A glutamate set in a surface loop is the landmark of this binding site on a bacterial response regulatory domain-containing protein. Nonpolar loop residues flank it, and neighboring helices complete the surface. The binder is a nanobody, numbered sequentially along its chain rather than by an antibody convention.

Target sequence: MISWKGRESIKPLKILIVDDELLIRWSLTQALSQEGHEVMAVENATKAIDATRHHLFDYIITDLVMPELDGWTVLEFARQNHPSSRVILITAYGAEDTKKIAKERGAWAYIEKPYLIDEIKKIIKQGPQRPQGQNN

Starting nanobody: QVQLQESGGGLVQPGGSLRLSCAASGSISSLNVMGWYRQTPGNQRELVATITSGGRTHYADSLKGRFTISRENAENTVYLQMNSLKPEDTAIYYCKYLFIDSGGTPNEYWGQGTQVTVSS

In the starting complex, the target's Glu68 is surrounded by nanobody side chains from the framework and all three CDR loops. All structures and outcomes here are computed, and none has been tested at the bench. Each design is built from, and compared with, the best one so far, called the reference.

## Design 1: T50Y

Thr50, in the nanobody's CDR2, rests against the target's Glu68 and hydrogen-bonds to its backbone. Per the model, T50Y probably impairs recognition of the target severely. No reliable pose emerges. Tyrosine keeps a hydroxyl but carries it much farther from the main chain, so it is unlikely to reproduce threonine's short reach.

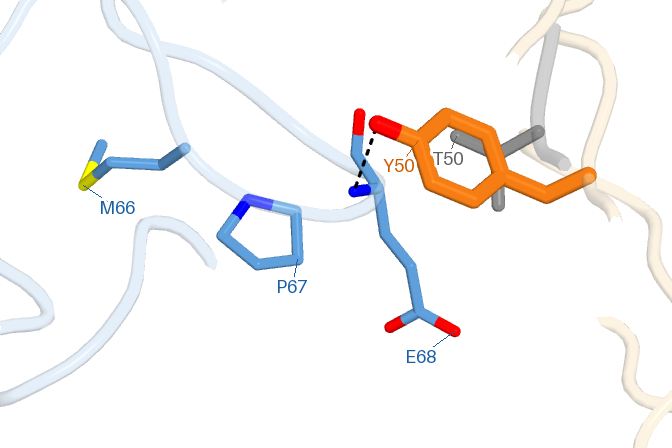
T50Y beside the target's Met66, Pro67 and Glu68, with the old side chain gray, the new one orange and target residues blue. Dashes in these pictures mark polar contacts in a single prediction; a bond that most other predictions lack is treated as absent in the text.

## Design 2: L31R

Leu31, in CDR1, lies against Glu76 on a target helix. The L31R variant is predicted to perform far worse than the reference, and the model cannot place it with confidence. Arginine might seem a natural partner for glutamate, but the target's Phe77 is also close, and this patch may favor a nonpolar side chain over a charged one.

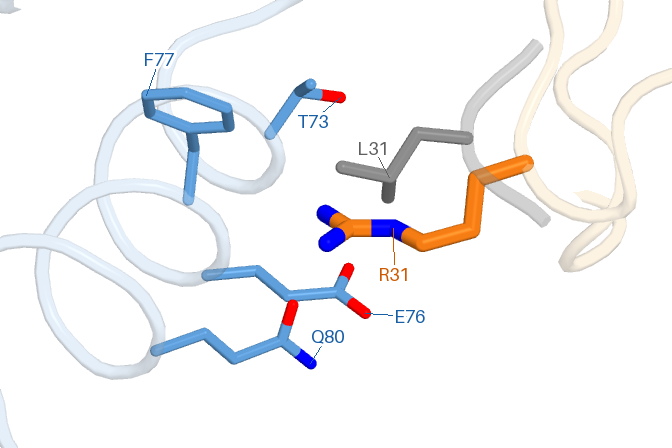
L31R, superimposed on the reference pose, near the target's Thr73, Glu76, Phe77 and Gln80.

## Design 3: T50D

T50D replaces the threonine that bonds to the target's Glu68 backbone with a residue of similar size. In this model, the mutation appears to leave the nanobody much worse at binding, with no dependable pose. Aspartate probably brings negative charge too near Glu68, and it cannot donate a hydrogen bond when ionized. Together with T50Y, this suggests a need for a small, neutral hydrogen-bonding group.

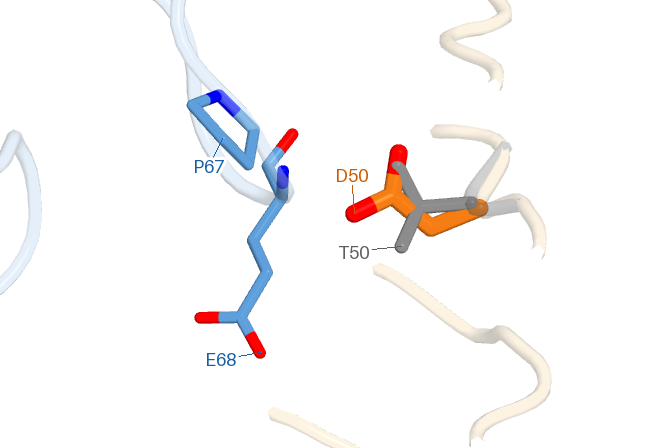
T50D, overlaid on the reference pose, with the target's Pro67 and Glu68.

## Design 4: H58Y

His58, in CDR2, touches the target's Pro67. Versus the reference, H58Y is predicted to bind better. The tyrosine keeps the proline contact and extends over Val65 and Met66. Aromatic rings stack well on proline, and the larger ring probably covers more of this nonpolar stretch. The H58Y design becomes the reference.

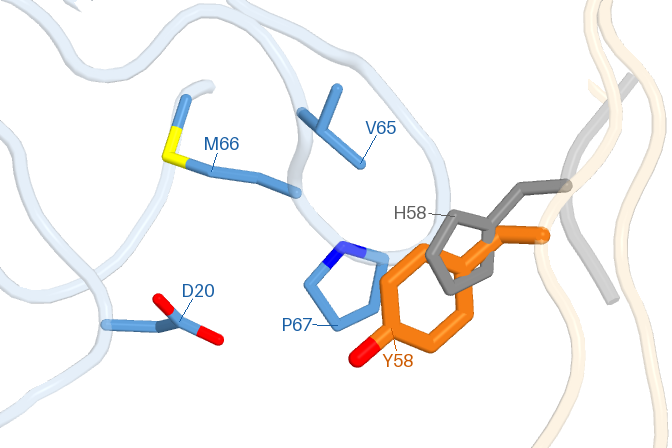
H58Y with the target's Asp20, Val65, Met66 and Pro67.

## Design 5: G54A

Gly54, also in CDR2, makes no lasting contact with the target. With G54A in place, the nanobody is predicted to outperform the reference. The alanine does not engage the target either, although the nanobody's Leu31 now reaches the target's Phe77. A less flexible loop may be responsible, but the contacts do not establish a cause. G54A is carried forward alongside H58Y.

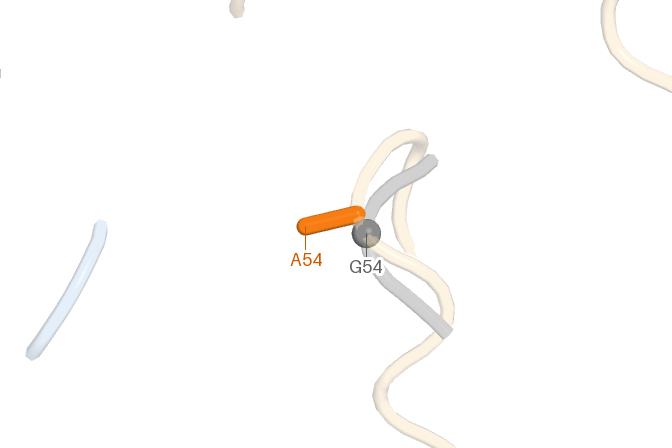
G54A, with no target residue near enough to be shown.

## Design 6: K96R

Lys96, in CDR3, forms a salt bridge with the target's Glu68. The model indicates that K96R probably weakens recognition of the target. Arginine still makes the salt bridge, so the contacts do not account for the decline. Its broader charged group may fit less comfortably among the side chains crowding the glutamate.

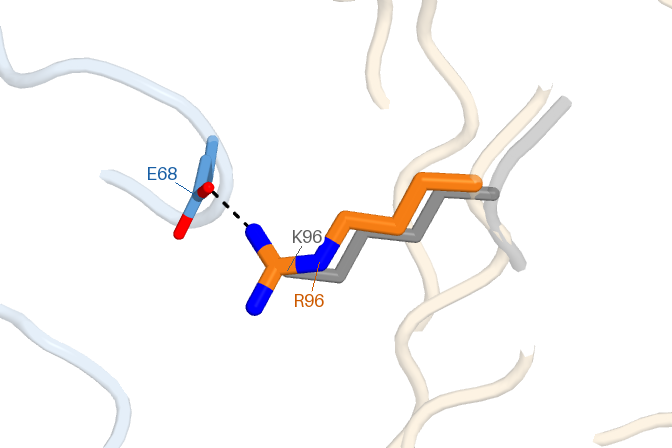
K96R and the target's Glu68.

## Design 7: K96I

K96I exchanges the same salt-bridging lysine for a branched hydrocarbon. Against the target, this variant is computed to perform far worse than the reference, and its placement is uncertain. Isoleucine would leave Glu68 enclosed without its countercharge. Position 96 thus seems to need a positive charge, preferably in the shape of lysine.

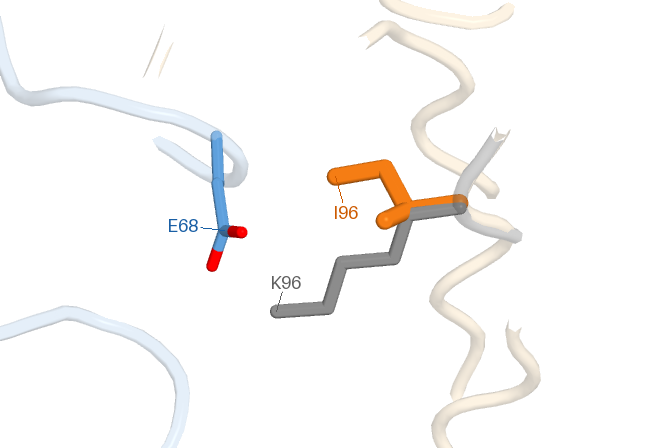
K96I, placed on the reference pose, beside the target's Glu68.

## Design 8: Y58K

The nanobody's Tyr58 covers the target's Val65, Met66 and Pro67. Y58K appears, in the model, to make the nanobody a much poorer binder. No trustworthy pose is found. A flexible, charged chain is presumably a poor substitute for a flat ring on this nonpolar surface.

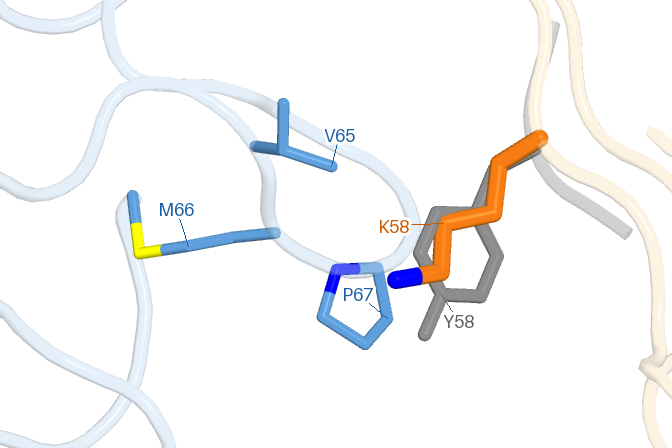
Y58K with the target's Val65, Met66 and Pro67.

## Design 9: I100L

Ile100, in CDR3, sits in a hydrophobic patch formed by the target's Ile49, Leu69 and Phe77. Relative to the reference, I100L is expected to bind less well. Leucine keeps Ile49 and Leu69 but loses Phe77. Elsewhere on the nanobody, Leu31 also leaves Phe77, while Leu47 picks up the target's Pro67. Leucine and isoleucine are isomers, so the position of the branch probably decides how well the patch is filled.

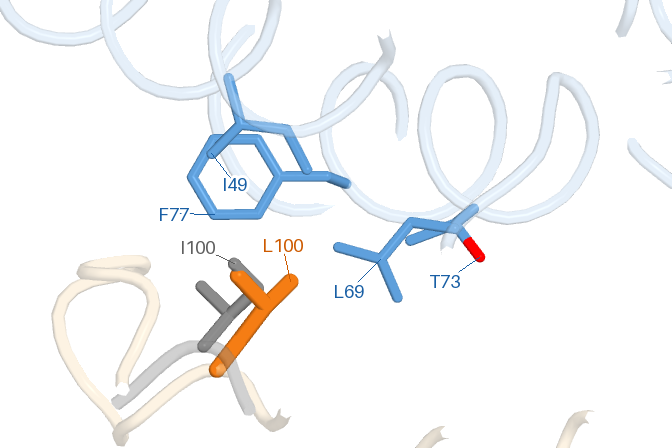
I100L among the target's Ile49, Leu69, Thr73 and Phe77.

## Design 10: G104Q

Gly104, in CDR3, only grazes the target's Ile49, Arg53 and Phe77. Carrying G104Q, the nanobody is predicted to fall far short of the reference. Yet the glutamine meets Phe77 and hydrogen-bonds to Asn81, and its backbone bonds to Arg53. The nanobody's Leu47 and Pro106 also gain contacts, with the target's Pro67 and Ile49 respectively, while its Leu31 loses Phe77.

These changes do not readily explain so large a drop. Glycine may permit a loop shape that glutamine strains, and added contacts need not mean a better interface.

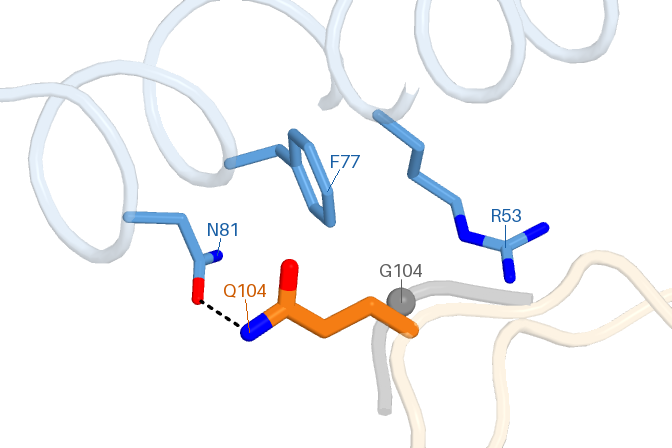
G104Q with the target's Arg53, Phe77 and Asn81.

## Design 11: Y58M/I100L

This design changes both Tyr58, which lies over the target's Val65, Met66 and Pro67, and Ile100, which meets Ile49, Leu69 and Phe77. According to the model, Y58M/I100L probably damages recognition badly, and no convincing pose results. I100L alone is more mildly unfavorable, which suggests that methionine adds to the harm, though this pair cannot show what it does by itself.

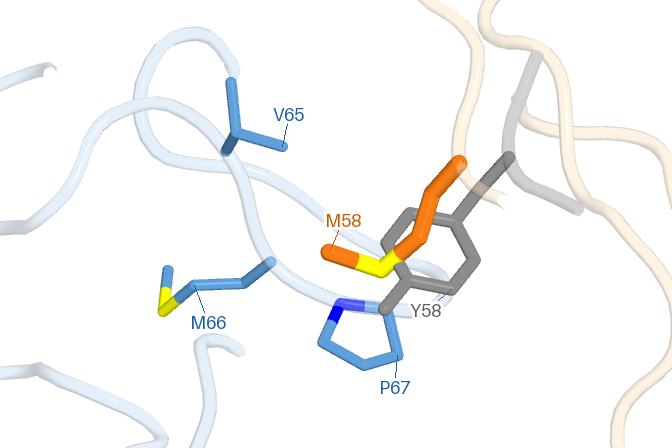
The Y58M mutation of this pair, with the target's Val65, Met66 and Pro67.

## Design 12: V33I

Val33, in CDR1, fits against the target's Glu68 and Leu69. The V33I variant performs far worse than the reference in the prediction, which fails to settle on a pose. Isoleucine is only one methylene group larger, so the likely explanation is that this central position has no room to spare.

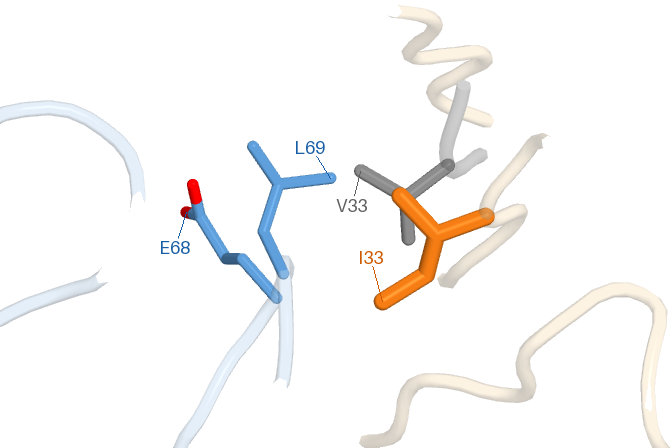
V33I next to the target's Glu68 and Leu69.

## Design 13: I100Y

I100Y puts an aromatic ring where isoleucine meets the target's Ile49, Leu69 and Phe77. In this model, the mutation appears to leave the nanobody far less able to bind, and the pose is unresolved. Tyrosine is probably too long and rigid for the patch. As with leucine, offering nonpolar surface does not seem sufficient without the matching shape.

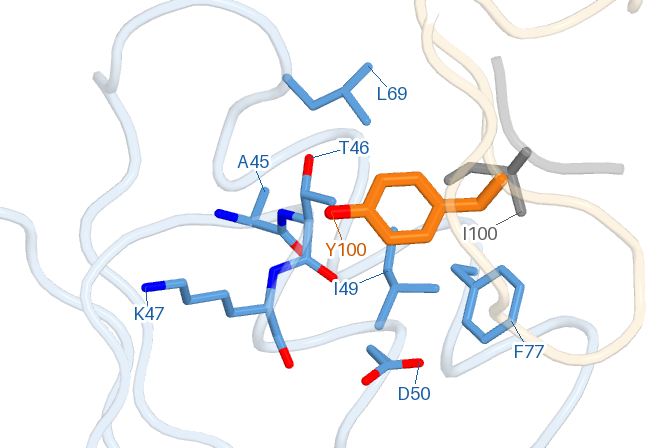
I100Y, superimposed on the reference pose, among target residues including Thr46, Ile49, Asp50, Leu69 and Phe77.

## Design 14: L31F/S53G

In the reference, Leu31 touches the target's Glu76 and Phe77, while Ser53 in CDR2 has no consistent partner. Compared with that design, L31F/S53G is predicted to bind better. Phe31 retains Glu76 and Phe77 and adds Thr73 and Gln80, whereas Gly53 stays clear of the target.

A broad, uncharged ring plausibly suits this helix face in a way that arginine does not. However, neither mutation is tested alone, and glycine could contribute by altering CDR2. Both pass into the new reference.

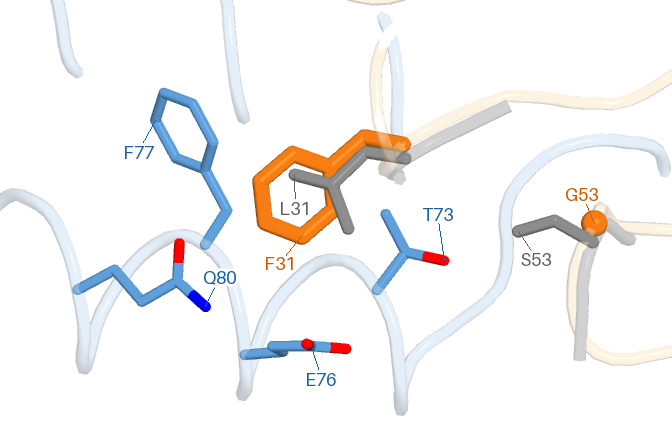
The L31F/S53G design, with the target's Thr73, Glu76, Phe77 and Gln80.

## Design 15: Y58M

Y58M, now on its own, replaces the ring that spans the target's Val65, Met66 and Pro67. With it in place, the nanobody is expected to underperform the reference by a wide margin. Methionine keeps Met66 and Pro67 but gives up Val65. The nanobody's Thr50 also loses its hydrogen bond to the Glu68 backbone, while its Thr105 comes to rest on the target's Arg53. The tyrosine ring may therefore both cover the loop and help hold CDR2 in register.

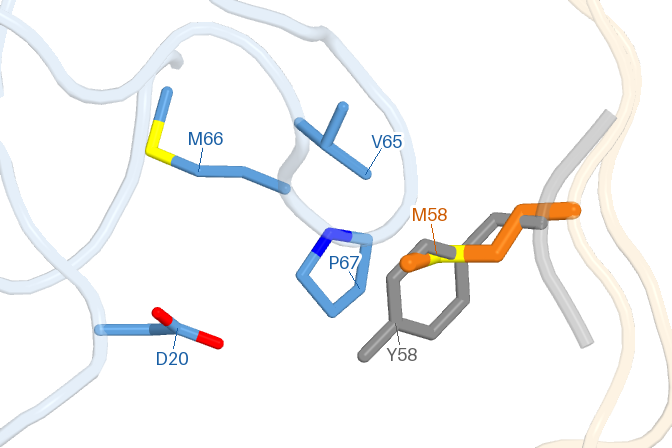
Y58M with the target's Asp20, Val65, Met66 and Pro67.

## The resulting nanobody

The best overall is design 14, which carries L31F/S53G/G54A/H58Y. It is predicted to bind far better than the starting nanobody, and its interface is modelled with confidence.

Final sequence: QVQLQESGGGLVQPGGSLRLSCAASGSISSFNVMGWYRQTPGNQRELVATITGAGRTYYADSLKGRFTISRENAENTVYLQMNSLKPEDTAIYYCKYLFIDSGGTPNEYWGQGTQVTVSS

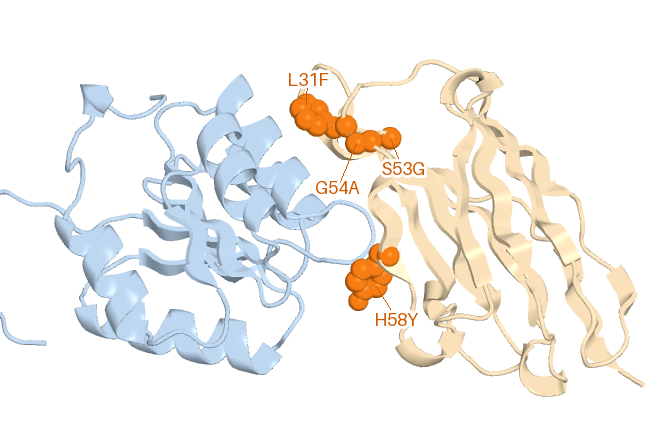
The final complex, with the target pale blue, the nanobody pale orange and side chains that differ from the start shown as orange spheres.

## What the target asks of a binder

The predictions favor a close fit around the target's Glu68. The nanobody supplies lysine at 96 for the salt bridge, a small, neutral threonine at 50 for the backbone hydrogen bond, and a compact valine at 33. Its Tyr37 also hydrogen-bonds to the glutamate, though that position is never varied.

Around this center, the model prefers shaped nonpolar surfaces: tyrosine at 58 over the target's Val65, Met66 and Pro67, and isoleucine at 100 against Ile49, Leu69 and Phe77. Phenylalanine at 31, on the helix from Thr73 to Gln80, is favored in company with glycine at 53. Alanine at 54 helps without a direct contact, and glycine is preferred to glutamine at 104. Also untested are the nanobody's Arg56, paired with the target's Asp70, its Leu98 on Leu69, and its Thr105 and Pro106 near Arg53 and Thr46.

The predictions argue against extra bulk at 33, 50 and 100, negative charge beside Glu68, loss of the charge at 96, arginine at 31, and flexible chains in place of the ring at 58. Even the conservative exchanges K96R, I100L and V33I are disfavored, so exact shape appears to matter here as well as chemical class.